# Editing a nanobody against a phosphatase domain protein

The target is a tyrosine specific protein phosphatases domain-containing protein from the Terrabacteria group.

Target sequence: MAAHGCAIANSYWVLPGRFLAGRYPCSVDEDEACGRLRWLLEQGIDFLIDLTEAGEAGLVPYTALLSKEAAGVRREVSHTRLSIPDMCTPSPRQMRRILDKLDEALQLGRTVYLHCYGGIGRTGTVVGCYLVRHGMSGPQAIAQIAQWRSLTPDGWKPSPETRPQTDLVLRWAQLD

Starting nanobody, numbered sequentially along the chain: EVQLVESGGGLVQAGGSLRLSCVASGITISNRLLAWYRQPPGNERDWVATIYEDEPVLADSVKGRFTVSRDNAKNTLYLQMNSLEPEDTATYYCWDFYERIWGQGTLVTVSS

Structure prediction before any mutation:
Amino acid sequence: MAAHGCAIANSYWVLPGRFLAGRYPCSVDEDEACGRLRWLLEQGIDFLIDLTEAGEAGLVPYTALLSKEAAGVRREVSHTRLSIPDMCTPSPRQMRRILDKLDEALQLGRTVYLHCYGGIGRTGTVVGCYLVRHGMSGPQAIAQIAQWRSLTPDGWKPSPETRPQTDLVLRWAQLD
Amino acid sequence: EVQLVESGGGLVQAGGSLRLSCVASGITISNRLLAWYRQPPGNERDWVATIYEDEPVLADSVKGRFTVSRDNAKNTLYLQMNSLEPEDTATYYCWDFYERIWGQGTLVTVSS
Repeated sequence: MAAHGCAIANSYWVLPGRFLAGRYPCSVDEDEACGRLRWLLEQGIDFLIDLTEAGEAGLVPYTALLSKEAAGVRREVSHTRLSIPDMCTPSPRQMRRILDKLDEALQLGRTVYLHCYGGIGRTGTVVGCYLVRHGMSGPQAIAQIAQWRSLTPDGWKPSPETRPQTDLVLRWAQLD
Repeated sequence: EVQLVESGGGLVQAGGSLRLSCVASGITISNRLLAWYRQPPGNERDWVATIYEDEPVLADSVKGRFTVSRDNAKNTLYLQMNSLEPEDTATYYCWDFYERIWGQGTLVTVSS
């Protein structure tokens, strides 16, 4: 039987084959975690932007397991933590830094996975500001995220998650 | 005290039209990012449309058939649904991104 990965539910492509967004890719169940990490590798992911704080909510770190899975298929992957406290918004300066790192990775030909814990609040905020930086209005960006997430099991939960997060996206054209 | 109340649902034949209303109280709708979602029987909610001021965006599945508007004087958000199909059968909800509240929903049933 082929050792296929298990797709990360609640992930969505912002740029098909180049920029995937979603939830924390690991689980306390090691088989499930391996399946999800293997699936990311199968999608070509080689650069992870991690919006969680270290030790957040007892989350099990995945970087060692990811490195082992990548080595098993002769891939190199990079992990960069650009943390945002859960349920919070970054300052405009912090958001610019995240977006610049994301743009740099994409320009260098990397395939990016951007995630927080649930893939809704912090992830939605960064994706929203990314879309605005690249030409959408704030409302268009939020609607686009809703459309992508409509194909996911948690798509019924609006994204971003908090009022300040939503406001940052709506105003990003003036703040970038 | 902040409430959204949907109405206008009902039974309609395929190809027909309905207009849904979402009346807001406790907030003024004119400065709000609002959305329509729908929940088909046995499934989770799906996004239908979002509006901020006069910039509506619709889901691909309803584009060309549905339109969204608001009447600030009546503090009401509308969803005009044309060329209805059986797969449009769902309970329709309005959503306010800032207060993070749902209405109670209004059922639309499209018979073939």

All structures and binding effects here are computed predictions, and experiments might show otherwise.

## Tyr52Asn

Problem: Is the Tyr52Asn design a stronger binder than its parent, the starting nanobody?

Solution: No, it is predicted to be weaker. Tyr52, in the binder's CDR2 loop, rests against target Pro139, whereas the asparagine design cannot be placed confidently. A small amide probably replaces a ring poorly against proline. The parent changes only when a design improves on it.

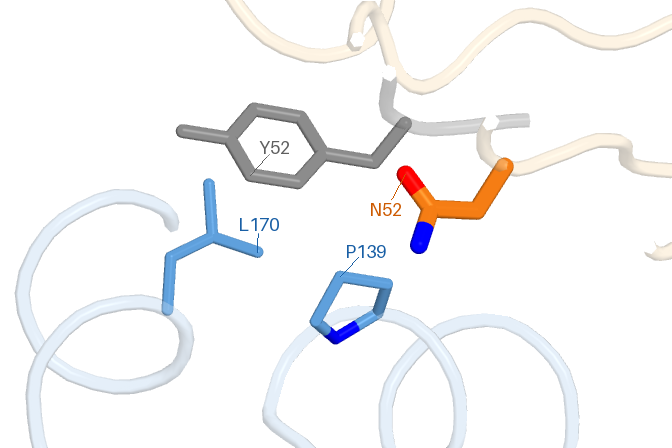
Tyr52Asn near target Pro139 and Leu170, with the old side chain gray, the new one orange and target residues blue. Each close-up shows one of several predicted models, with close polar atoms joined by dashes; a bond that most other predictions lack is treated as absent in the text.

## Tyr52Leu

Problem: Could Tyr52Leu cost the binder some of its grip?

Solution: Yes, the predicted grip loosens sharply. With leucine replacing the ring on target Pro139, no reliable binding arrangement emerges, suggesting that hydrophobicity alone is not enough.

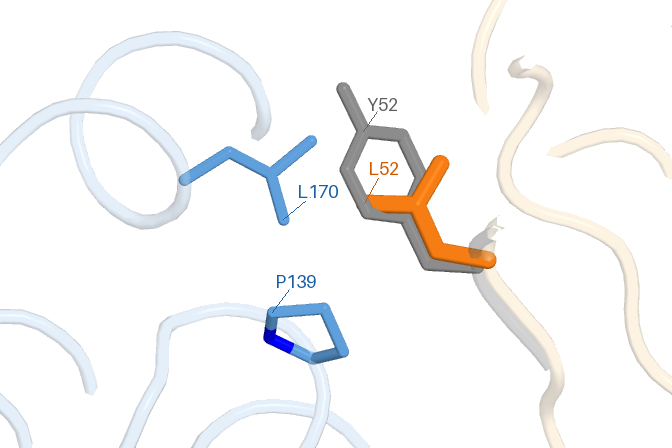
Tyr52Leu with target Pro139 and Leu170.

## Glu55Met

Problem: Is binding gained or reduced with Glu55Met?

Solution: Predicted binding is reduced. Glu55, in CDR2, has no stable target contact in this parent, and the new design's placement is uncertain, so contacts do not explain the loss.

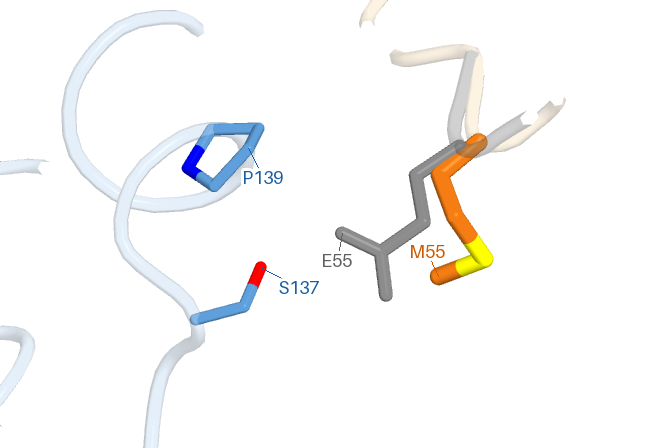
Glu55Met overlaid on the parent complex, with target Ser137 and Pro139.

## Leu33Ser

Problem: Does the Leu33Ser design bind more strongly than the parent?

Solution: No, it is modelled as far weaker. Leu33, in CDR1, lies against Ile142 on a target helix, while the serine design finds no convincing fit. A small polar side chain likely gives up useful hydrophobic packing.

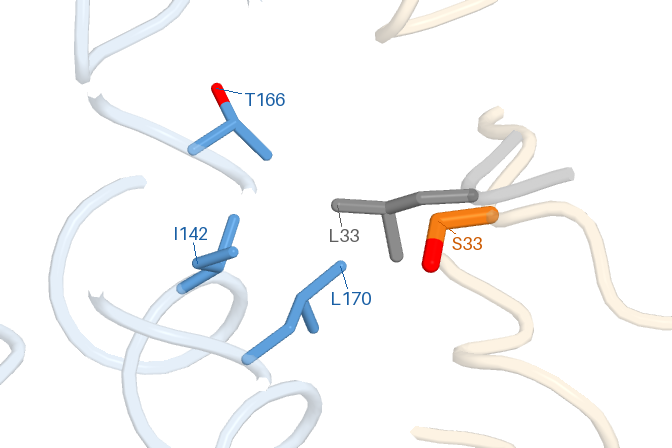
Leu33Ser overlaid on the parent complex, with target Ile142, Thr166 and Leu170.

## Glu55Arg

Problem: Could Glu55Arg loosen the binder's hold?

Solution: Yes, the computed hold loosens greatly. The edit reverses the charge and leaves the binding arrangement unresolved. The site may prefer an acid, but no steady Glu55 contact accounts for this.

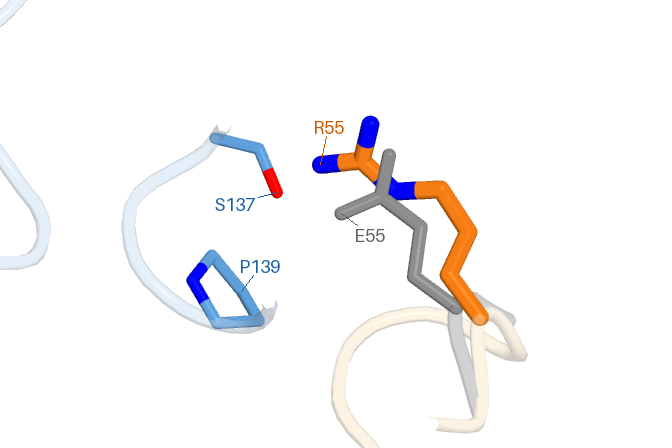
Glu55Arg overlaid on the parent complex, with target Ser137 and Pro139.

## Glu99Gln

Problem: Does binding rise or fall with Glu99Gln?

Solution: It is predicted to fall. Glu99, in CDR3, forms a salt bridge with target Arg163, and the glutamine design has no dependable placement. Glutamine is similar in size but neutral, which points to the lost charge.

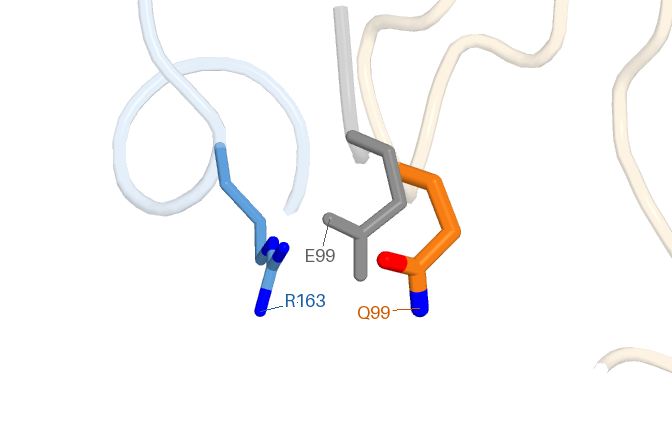
Glu99Gln with target Arg163.

## Phe97Trp

Problem: Is the Phe97Trp design a stronger binder than the parent?

Solution: Yes, it is predicted to be stronger and becomes the parent. In CDR3, tryptophan keeps phenylalanine's contacts with target Ile142 and Pro158 and also reaches Ser159. The larger ring may cover this target loop better. Elsewhere, binder Asp60 gains a backbone hydrogen bond to target Gln147.

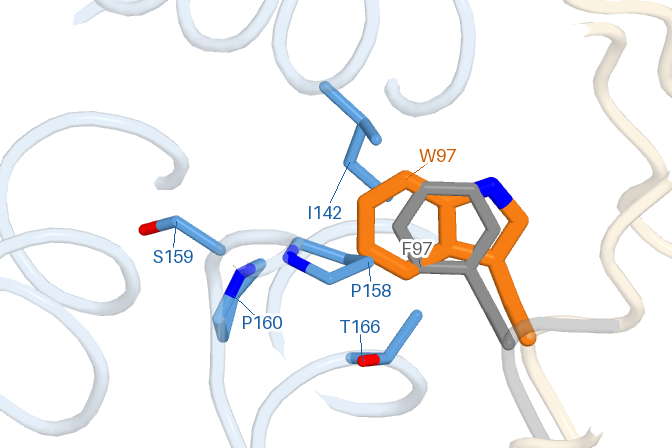
Phe97Trp with target Ile142, Pro158, Ser159, Pro160 and Thr166.

## Val57Asn

Problem: Could Val57Asn cost the binder some grip?

Solution: No, the modelled grip tightens greatly, and the edit is carried forward. Both side chains at this CDR2 position touch target Gln140 and Ala143. Elsewhere, binder Glu55 now meets target Pro139 and binder Asp60 settles against target Gln147, while binder Tyr98 leaves target Leu170. Asparagine may suit this partly polar patch and let the binder sit differently.

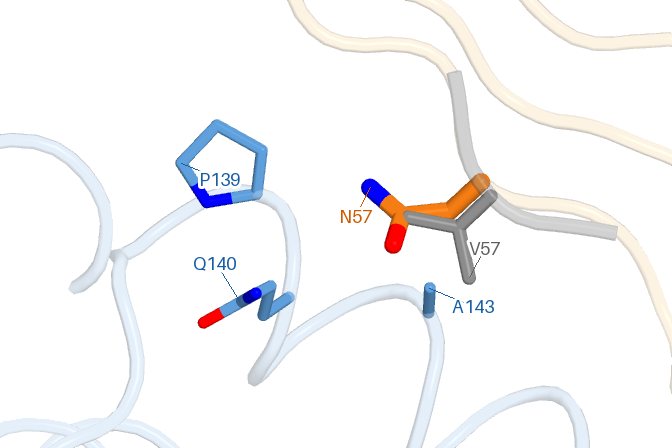
Val57Asn with target Pro139, Gln140 and Ala143.

## Tyr52Thr

Problem: Is binding gained or reduced with Tyr52Thr?

Solution: Computed binding is greatly reduced. Tyr52 now touches both target Pro139 and Leu170, and the threonine design cannot be positioned reliably. Like asparagine and leucine, threonine probably lacks the ring's reach and broad face.

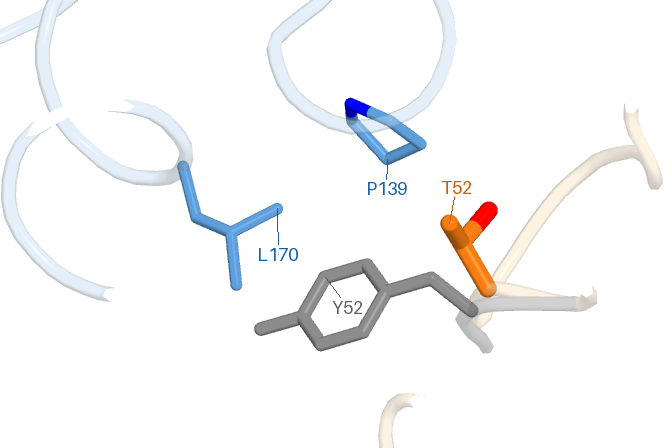
Tyr52Thr overlaid on the parent complex, with target Pro139 and Leu170.

## Glu55Phe/Tyr98Asp/Arg100Thr

Problem: Does Glu55Phe/Tyr98Asp/Arg100Thr make a stronger binder?

Solution: No, the prediction is a far weaker one. Phe55 loses glutamate's hydrogen bond to target Ser137 and its contact with Pro139. In CDR3, Asp98 trades tyrosine's hydrogen bond to target Arg163 for a salt bridge, but sits near the target's similarly charged Asp167.

Thr100 only grazes target Glu161, whereas arginine hydrogen-bonds to the backbone of Pro160 and Glu161 and lies along Glu161 and Thr162. Binder Asn57 also loses target Gln140. No single edit can be assigned the blame.

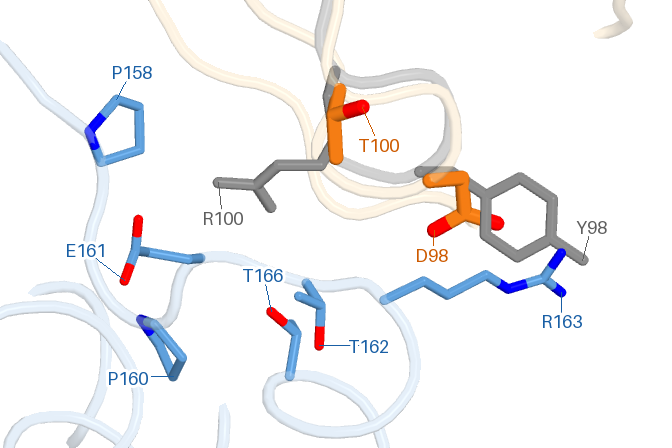
Arg100Thr and Tyr98Asp with target residues including Pro160, Glu161, Thr162 and Arg163.

## Glu55Met on the current parent

Problem: Could Glu55Met weaken the grip now that Trp97 and Asn57 are present?

Solution: Yes, the predicted grip weakens severely. In this parent, Glu55 hydrogen-bonds to target Ser137 and touches Pro139, while the methionine design has no trustworthy fit. Methionine is a poor hydrogen-bond partner, which may explain the larger penalty this time.

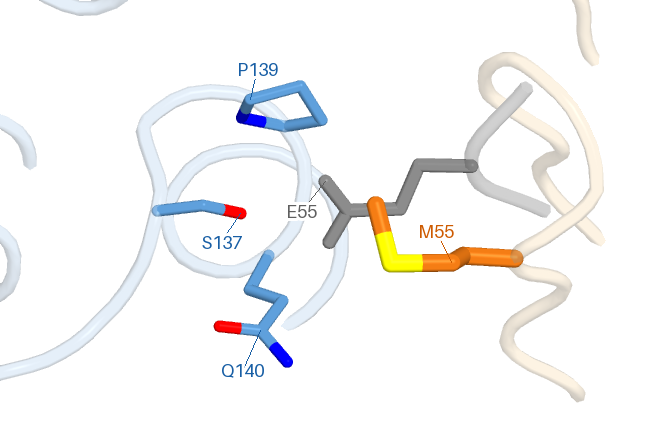
Glu55Met with target Ser137, Pro139 and Gln140.

## Arg100His

Problem: Does binding rise or fall with Arg100His?

Solution: Neither; predicted binding is about the same, so the parent stays. Histidine keeps the hydrogen bond to target Glu161's backbone and the Thr162 contact, but loses the bond to Pro160. Binder Trp97 picks up a bond to that backbone while leaving target Ser159, and binder Tyr98 meets target Asp167. These shifts may cancel out.

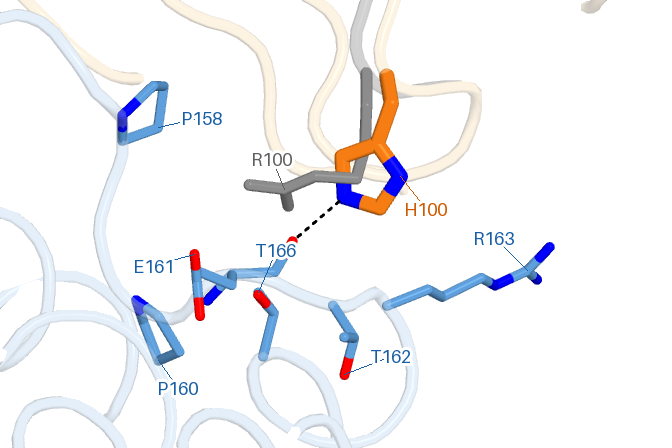
Arg100His with target residues including Pro160, Glu161 and Thr162.

## Ala59Leu

Problem: Is the Ala59Leu design a stronger binder than the parent?

Solution: No, it is modelled as roughly equivalent and is not kept. Alanine at this CDR2 position skims target Gln147, and leucine only brushes Gln147 and Ser150. Binder Asp46 gains contact with target Ser150, and binder Asp60 a hydrogen bond to target Gln147, without evident benefit.

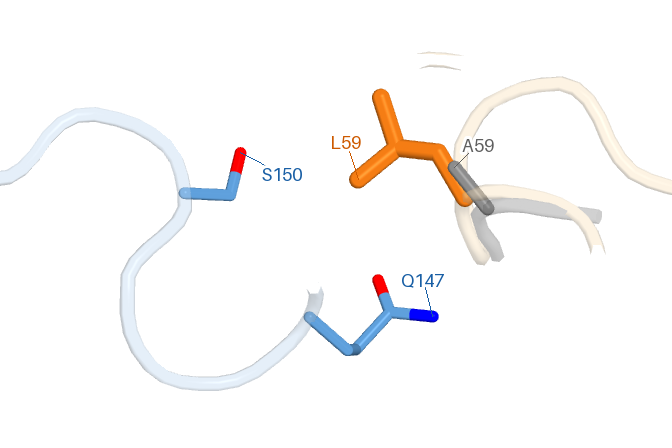
Ala59Leu with target Gln147 and Ser150.

## Trp97Tyr/Tyr98Phe/Arg100Gln

Problem: Could Trp97Tyr/Tyr98Phe/Arg100Gln cost the binder some grip?

Solution: No, the computed grip tightens, and this design becomes the parent. Tyr97 keeps target Ile142 and Pro158, exchanging Ser159 and Pro160 for Thr166. Phe98 loses the hydrogen bond to target Arg163 but still lies against it, adding Thr166 and Leu170. Gln100 gives up arginine's packing and hydrogen-bonds to the target backbone at Glu161 and Arg163 instead of Pro160 and Glu161.

Better coverage of the target helix bearing Thr166 may help, though the edits' separate contributions are unknown.

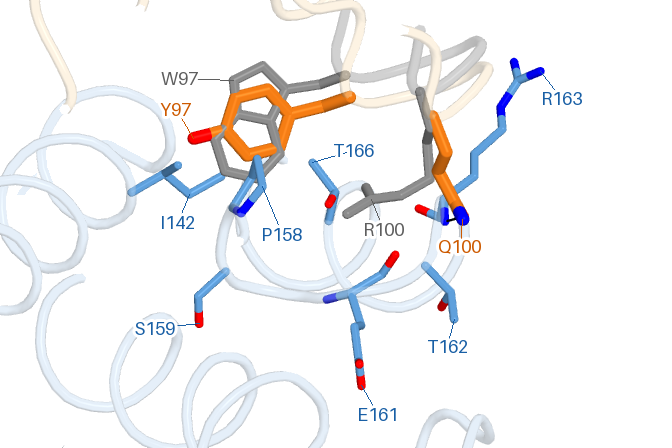
Trp97Tyr and Arg100Gln with target residues including Ile142, Pro158, Glu161, Arg163 and Thr166.

## Tyr52Ile/Glu55Asn/Glu99Trp

Problem: Is binding gained or reduced with Tyr52Ile/Glu55Asn/Glu99Trp?

Solution: Predicted binding is much reduced, and no clear binding arrangement emerges. The edits remove the ring on target Pro139 and Leu170, the acid bonded to target Ser137, and a glutamate that now hardly reaches target Arg163. Earlier edits at all three positions also fare poorly, so any could contribute.

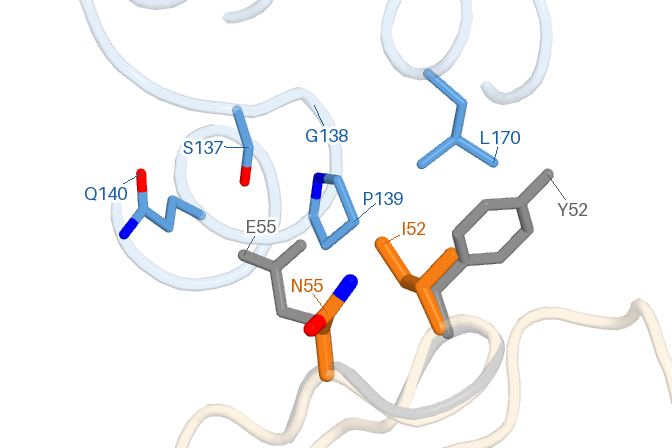
Tyr52Ile and Glu55Asn overlaid on the parent complex, with target residues including Ser137, Pro139 and Leu170.

## Asn57Ile

Problem: Does the Asn57Ile design bind more strongly than the parent?

Solution: No, it is expected to be weaker. Isoleucine keeps target Gln140 and Ala143 and adds Pro139, but binder Glu55 loses its own contact with that proline. Since valine also trails asparagine, branched hydrophobic side chains here may hinder how Glu55 settles.

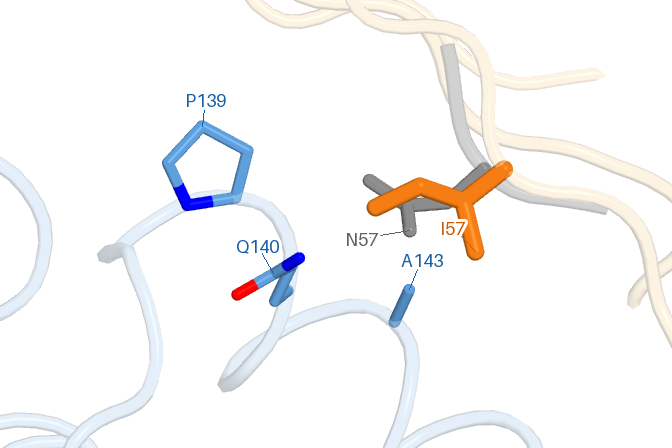
Asn57Ile with target Pro139, Gln140 and Ala143.

## What the target wants from a binder

The best design carries Val57Asn/Phe97Tyr/Tyr98Phe/Arg100Gln. It is predicted to bind far better than the start, with a confidently modelled interface.

Final sequence: EVQLVESGGGLVQAGGSLRLSCVASGITISNRLLAWYRQPPGNERDWVATIYEDEPNLADSVKGRFTVSRDNAKNTLYLQMNSLEPEDTATYYCWDYFEQIWGQGTLVTVSS

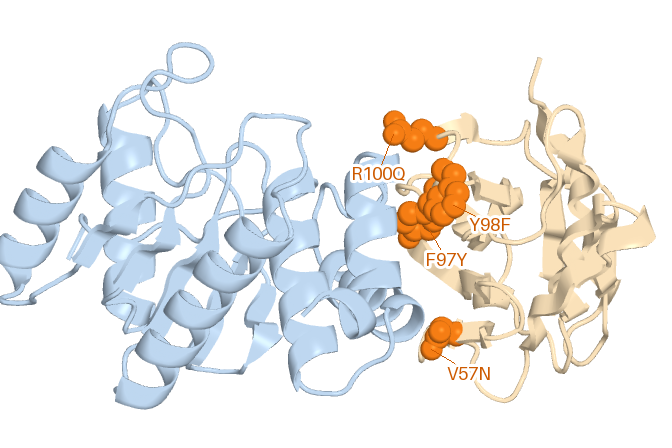
The final complex, with the target pale blue, the binder pale orange and side chains that differ from the start as orange spheres.

In CDR1 and CDR2, the predictions favor hydrophobic Leu33 against target Ile142, aromatic Tyr52 across target Pro139 and Leu170, Glu55 bonded to target Ser137, and small, polar Asn57 beside target Gln140 and Ala143.

In CDR3, they favor a combination of aromatic rings at 97 and 98, covering target Ile142, Pro158, Arg163, Thr166 and Leu170, with a side chain at 100 that hydrogen-bonds to the target backbone. The binder's Tyr37, Trp95 and Trp102 on target Pro158, Glu44 and Arg45 on target Trp156, and Trp47 and Asp60 on target Gln147 also form the interface, but remain untested.

The predictions argue against losing the ring at binder position 52, replacing Glu55, putting serine at 33 or a branched hydrophobic residue at 57, and, at least in the starting design, neutralizing Glu99.